# Side-chain changes in an antibody against a bacterial transcriptional regulator

The target was a bacterial transcriptional regulatory protein. The site lay mostly on its helices, with smaller contributions from strands and loops.

Target sequence: MEPMNRKIAARCLAELGNLTRLDIYRLLVRAGPPGLSITDIQTRLDVPASTLAFHLRGLVTAGLVAQEKNGRTVICRARYDRMDGVIAFLREHCCEGFASDAPAAATRRAS

Starting antibody Fv: VH: QITLKESGPTLVKPTQTLTLTCTVSGFLDPDAFDHWIRQPPGKALEWLGVIFPWDITDYNAAFMSRLTITKDNSKNQVVLTMNNMDPVDTATYYCARDSGLTHALAYWGQGTLVTVSS VL: DIQMTQSPSSLSASVGDRVTITCKASQDIGNFVAWYQQKPGKAPKLLIYDADDRATGVPDRFSGSGYGTDFTFTISSLQPEDIATYFCQQYSDLPYTFGQGTKLEIK

All structures and binding effects described here were predicted by computer, and none is an experimental finding. Antibody residues carry H: or L: for the heavy or light chain, while target residues have no prefix. Numbering runs sequentially along each chain.

## L:Tyr91Trp

In CDR-L3, L:Tyr91 only grazed Phe54. Relative to the running best, here the starting antibody, L:Tyr91Trp was predicted to bind worse.

The tryptophan could not be placed reliably, so the contacts offered no explanation. Tyrosine stayed.

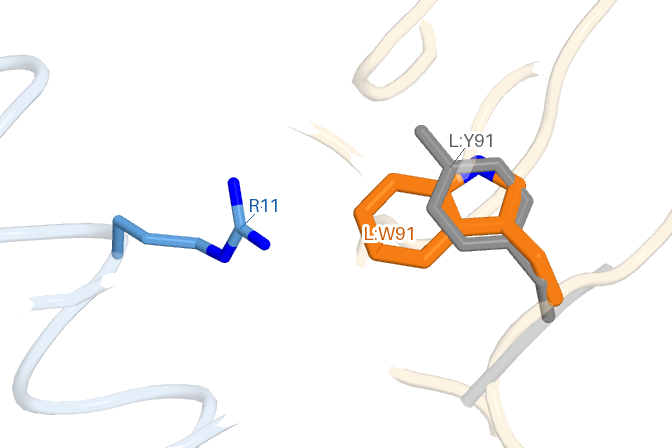
L:Tyr91Trp is shown near Arg11, with the old side chain gray, the new one orange and the target residue blue. Here and below, any dashes link polar atoms that lie close in one sampled model; the discussion ignores those that don't recur across predictions.

## H:Leu101Gln

H:Leu101 in CDR-H3 made marginal contact with Thr61. Introducing glutamine left the computed affinity about the same.

H:Gln101 formed a backbone hydrogen bond to Arg11, a kind of contact that needs no particular side chain. The change was set aside.

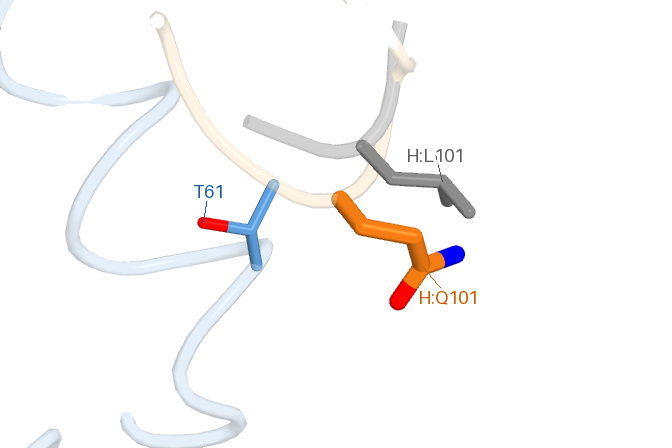
H:Leu101Gln is shown beside Thr61.

## L:Ser92Asp

L:Ser92 in CDR-L3 made a backbone hydrogen bond to Arg21. The aspartate mutant was modelled as a far better binder than the running best.

L:Asp92 kept that bond and added a salt bridge to Arg21. Nearby, L:Asp93 gained packing against His55, while H:His103 lost its packing on Arg57. Pairing a negative charge with an arginine already within reach probably explained the gain. This mutant became the running best.

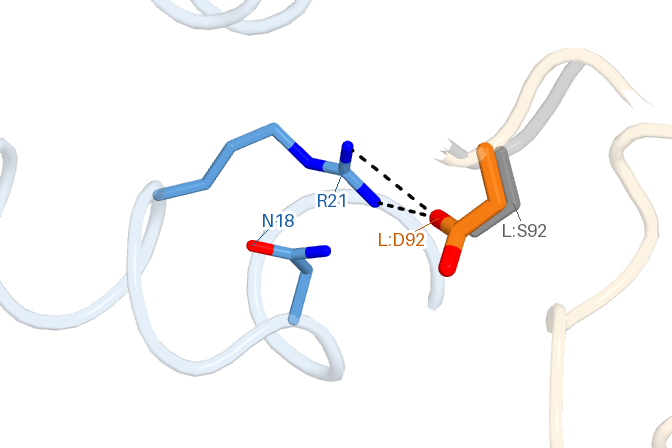
L:Ser92Asp is shown with Asn18 and Arg21.

## H:Asp58Arg and L:Tyr91Leu

H:Asp58 in CDR-H2 rested against Ser50, and L:Tyr91 brushed Phe54. Together, the changes left the antibody a far weaker predicted binder.

H:Arg58 hydrogen-bonded to Ser50, and L:Leu91 still scarcely reached Phe54. Elsewhere, H:His103 traded packing on Phe54 for contacts with Arg11, and L:Asp52 lost its salt bridge to Lys7. Added positive charge facing a basic site, or loss of a supporting tyrosine, could have been responsible. Neither change was kept.

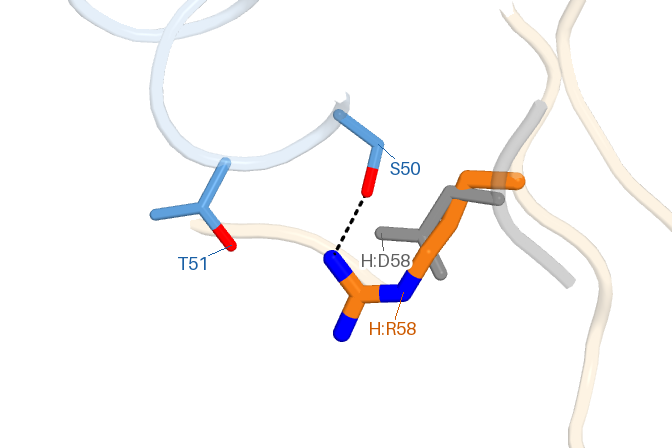
H:Asp58Arg is shown with Ser50 and Thr51.

## H:Asp98Arg and H:Gly100Tyr

In CDR-H3, H:Asp98 formed a salt bridge with Arg57, while H:Gly100 lightly touched Arg57 and Thr61. When both changes were applied, predicted binding went down.

H:Arg98 lay against Arg57, and H:Tyr100 only skimmed Thr61. Replacing an attractive charge pair with a repulsive one was the likely cause, although neither change was tested alone. Both were dropped.

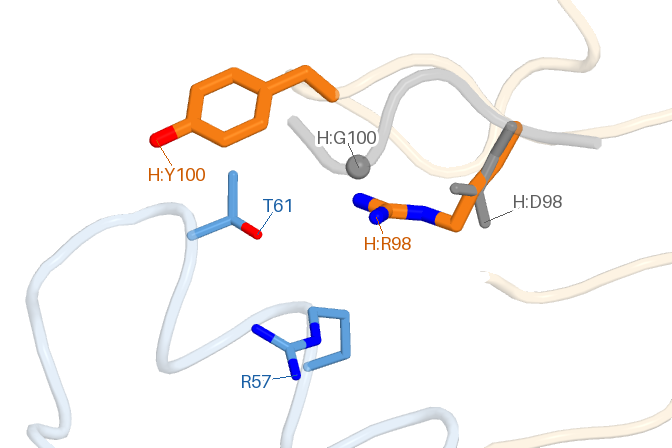
H:Asp98Arg and H:Gly100Tyr are shown with Arg57 and Thr61.

## H:Phe52Met

H:Phe52 in CDR-H2 sat against Ser50, Ala53 and Phe54. With methionine there, binding was expected to increase relative to the running best.

H:Met52 touched the same residues, so the contacts alone did not explain the gain. Its flexible chain may have fitted the helix surface better than a rigid ring. The change was carried forward.

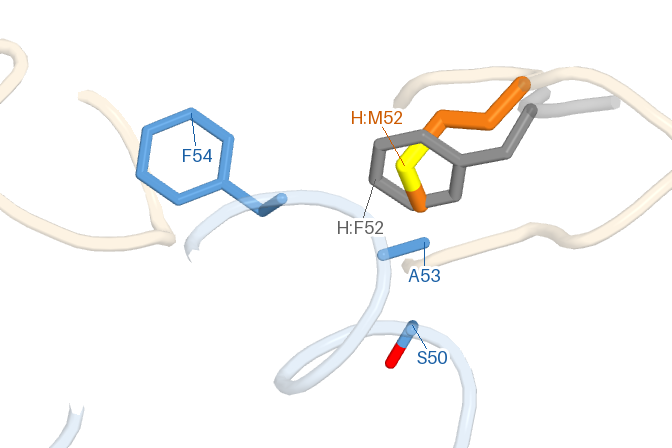
H:Phe52Met is shown with Ser50, Ala53 and Phe54.

## L:Tyr96Phe

L:Tyr96 in CDR-L3 packed against Phe54. Relative to the running best, L:Tyr96Phe was predicted to bind about the same.

The ring still met Phe54, suggesting that the hydroxyl was dispensable, and H:Asp58 gained a hydrogen bond to Ser50. The running best was unchanged.

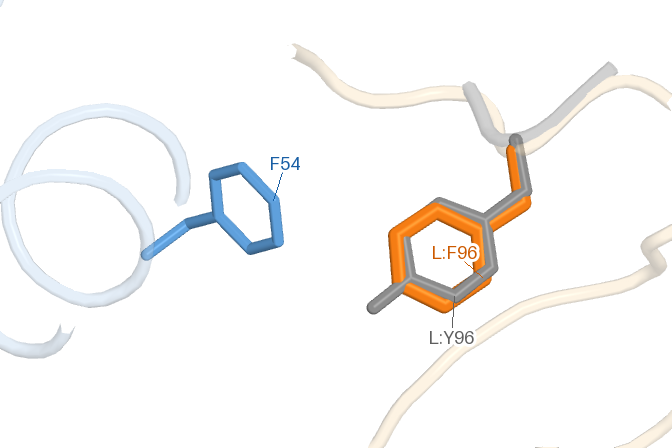
L:Tyr96Phe is shown beside Phe54.

## L:Asn31Leu and L:Tyr96Phe

L:Asn31 in CDR-L1 hardly reached Ala14, while L:Tyr96 lay against Phe54. Introduced together, the changes improved the computed affinity.

L:Leu31 nestled against Ala10, Arg11 and Ala14, and L:Phe96 stayed on Phe54. Other new contacts included L:Phe32 with Arg11 and H:Leu101 with Thr61. Because L:Tyr96Phe alone had been neutral, leucine probably supplied the gain, covering the alanine methyl groups and the nonpolar stem of the arginine. Both changes entered the running best.

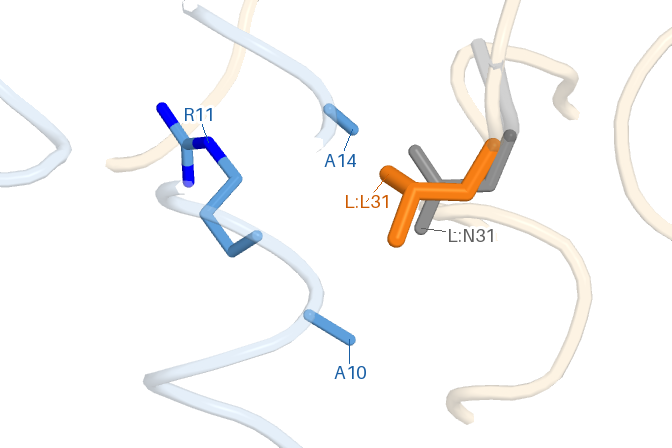
L:Asn31Leu is shown with Ala10, Arg11 and Ala14.

## L:Asp52Glu

In the running best, L:Asp52 of CDR-L2 had only a glancing contact with Lys7. The glutamate mutant was modelled as about equally good.

The longer side chain formed a salt bridge with Arg6. Exposure to water may have made that pairing worth little. Aspartate was retained.

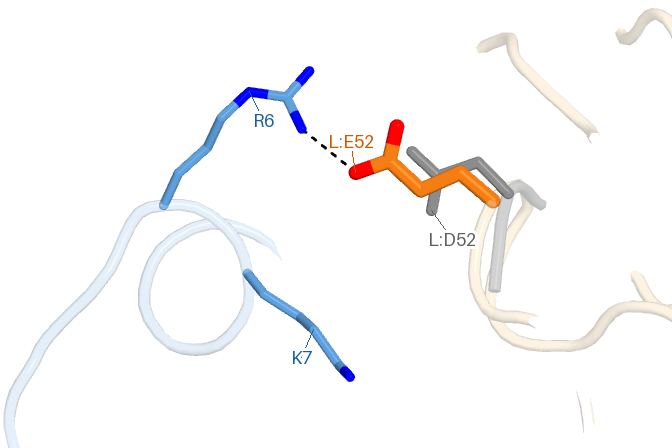
L:Asp52Glu is shown with Arg6 and Lys7.

## L:Asp53Ile and L:Phe96Leu

L:Asp53 in CDR-L2 lay against Lys7 and formed a salt bridge with it, while L:Phe96 contacted Phe54. The changes left the antibody a comparable binder in the predictions.

L:Ile53 nearly lost touch with Lys7. L:Leu96 still packed against Phe54, although H:Met52 no longer did. Either the lost contacts mattered little or the changes offset each other. Neither was adopted.

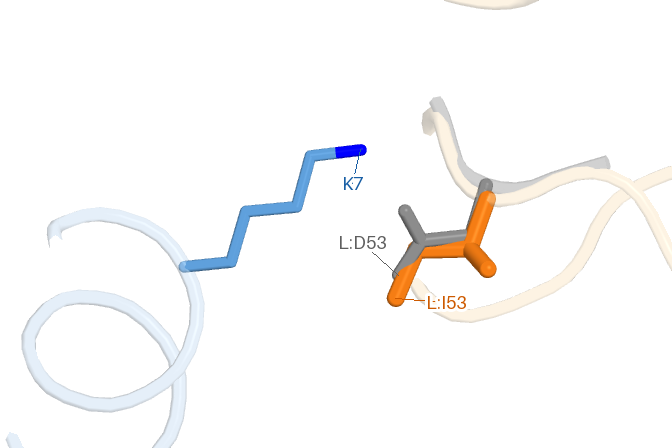
L:Asp53Ile is shown beside Lys7.

## H:Trp54Tyr

H:Trp54 in CDR-H2 leaned on Arg72 in a target loop. When tyrosine replaced it, predicted binding stayed roughly flat.

The smaller ring merely brushed Lys69 and Val74, suggesting that the Arg72 contact contributed little. Tryptophan remained.

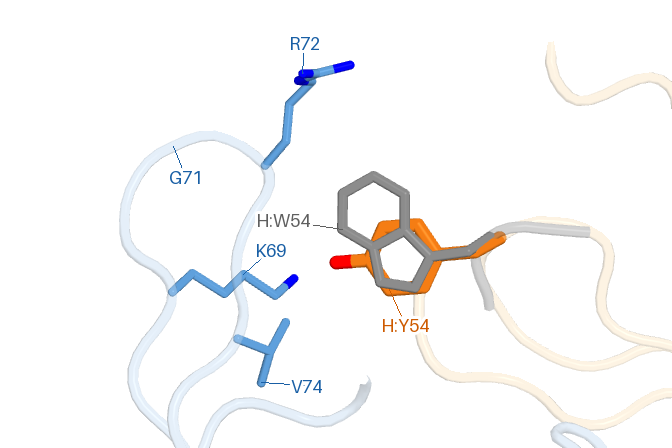
H:Trp54Tyr is shown with Lys69, Gly71, Arg72 and Val74.

## H:Leu101Glu

H:Leu101 now made backbone hydrogen bonds to Arg11 and Thr61. With glutamate there, binding was expected to stay about level with the running best.

Both bonds survived. As with glutamine, the backbone seemed to matter more than the side chain, and leucine stayed.

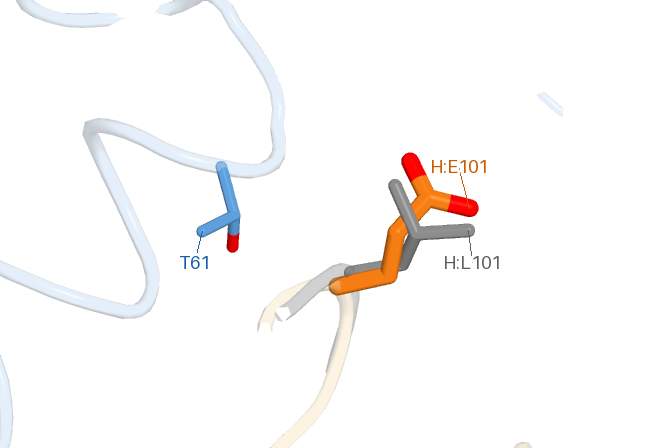
H:Leu101Glu is shown beside Thr61.

## H:Phe33Tyr

H:Phe33 in CDR-H1 rested on Phe54 and Arg57. Relative to the running best, H:Phe33Tyr was predicted to bind much the same.

Tyrosine kept that packing and hydrogen-bonded to the backbone of Ala53. However, H:Met52 lost packing on Ala53 and Phe54, and H:Asp31 lost its backbone bond to Arg57. The gain and losses may have cancelled, and the change was not kept.

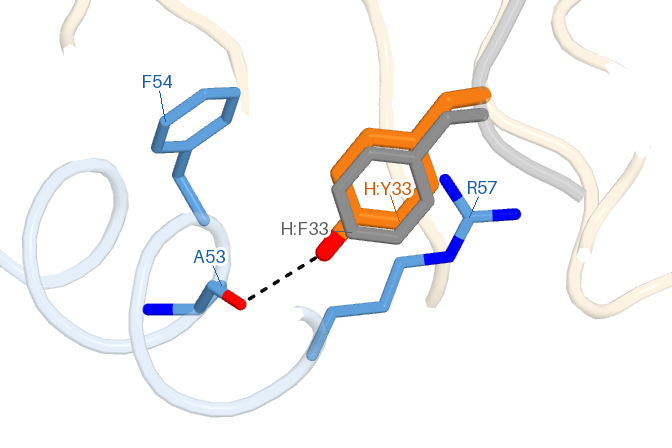
H:Phe33Tyr is shown with Ala53, Phe54 and Arg57.

## H:His103Asp

H:His103 in CDR-H3 lay against Phe54 and Arg57 and hydrogen-bonded to the Phe54 backbone. Introducing aspartate roughly conserved the computed affinity.

H:Asp103 still touched Phe54 and formed a salt bridge with Arg57. Its bond to the Phe54 backbone disappeared, as did those from H:Asp58 to Ser50 and H:Leu101 to Thr61, perhaps balancing the new attraction. Histidine was retained.

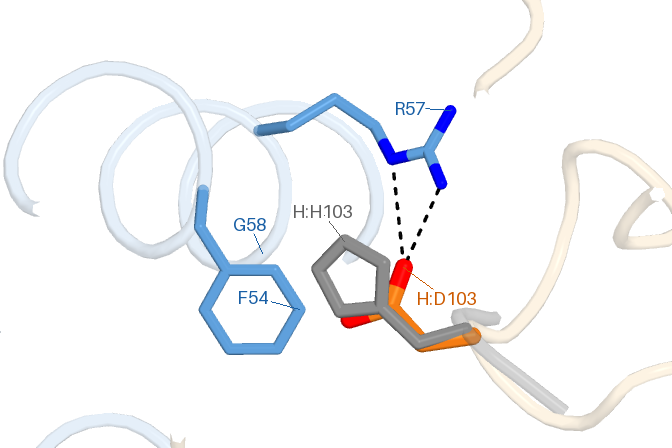
H:His103Asp is shown with Phe54, Arg57 and Gly58.

## L:Leu94Arg

L:Leu94 in CDR-L3 packed against Phe54. The arginine mutant was modelled as a far worse binder than the running best.

L:Arg94 still met Phe54 and hydrogen-bonded to Thr51, but H:Phe33 lost packing on Phe54, and H:Asp31 and H:Asp58 lost hydrogen bonds to the target. A long, charged side chain probably disturbed the nonpolar cluster around Phe54. The change was discarded.

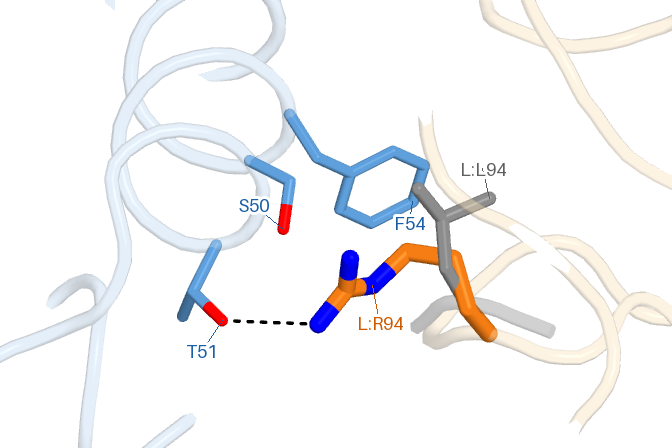
L:Leu94Arg is shown with Ser50, Thr51 and Phe54.

## L:Asp93Asn

L:Asp93 in CDR-L3 rested against His55 and hydrogen-bonded to it. Asparagine left the antibody about as good a binder in the predictions.

L:Asn93 hydrogen-bonded to both His55 and Asn18, suggesting that a neutral polar group sufficed here. The running best stood.

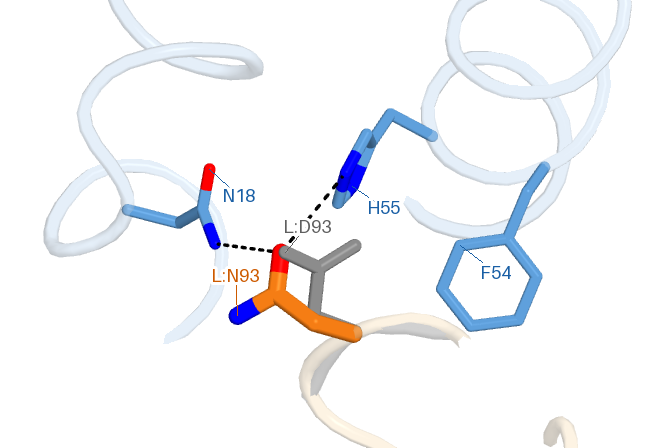
L:Asp93Asn is shown with Asn18, Phe54 and His55.

## L:Ser92Asp, H:Phe52Met, L:Asn31Leu and L:Tyr96Phe combined

The best design overall carried these four changes and was predicted to bind far better than the start, with a confidently modelled interface.

Final sequence: VH: QITLKESGPTLVKPTQTLTLTCTVSGFLDPDAFDHWIRQPPGKALEWLGVIMPWDITDYNAAFMSRLTITKDNSKNQVVLTMNNMDPVDTATYYCARDSGLTHALAYWGQGTLVTVSS VL: DIQMTQSPSSLSASVGDRVTITCKASQDIGLFVAWYQQKPGKAPKLLIYDADDRATGVPDRFSGSGYGTDFTFTISSLQPEDIATYFCQQYDDLPFTFGQGTKLEIK

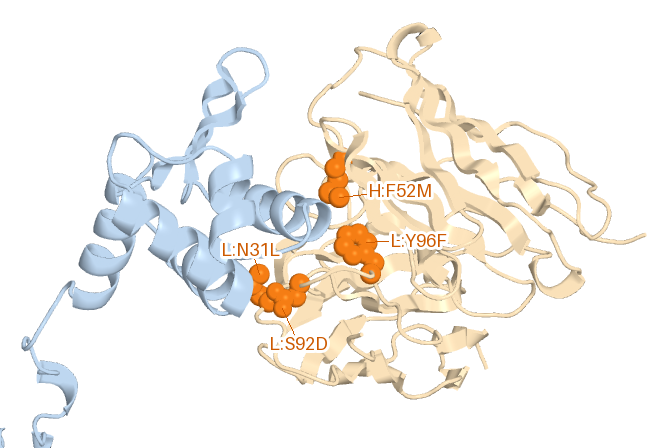
The whole final complex is shown with the target pale blue, the antibody pale orange and the changed side chains as orange spheres.

## What this target wants from a binder

The predictions favored a largely nonpolar cluster around Phe54, built from H:Phe33, H:Met52, H:His103, L:Leu94 and L:Phe96. Methionine was preferred to phenylalanine at H:52, while tyrosine and phenylalanine served equally at L:96. Leucine at L:31 appeared to add a second patch of packing over Ala10, Arg11 and Ala14.

Around that packing, they favored well-placed acids: most clearly L:Asp92 against Arg21, and probably H:Asp98 against Arg57. L:Asp50 also paired with Arg11 but was never varied. New salt bridges from L:52 or H:103 brought no net predicted benefit, and H:54, H:101 and L:93 tolerated the replacements tried.

The predictions argued against arginine at L:94 and tryptophan at L:91, where tyrosine remained the safest choice. Arginine at H:58 or H:98 also looked unfavorable, though each was tried only alongside another change. Overall, they favored preserving the packing around Phe54 and avoiding added positive charge against this arginine-rich site.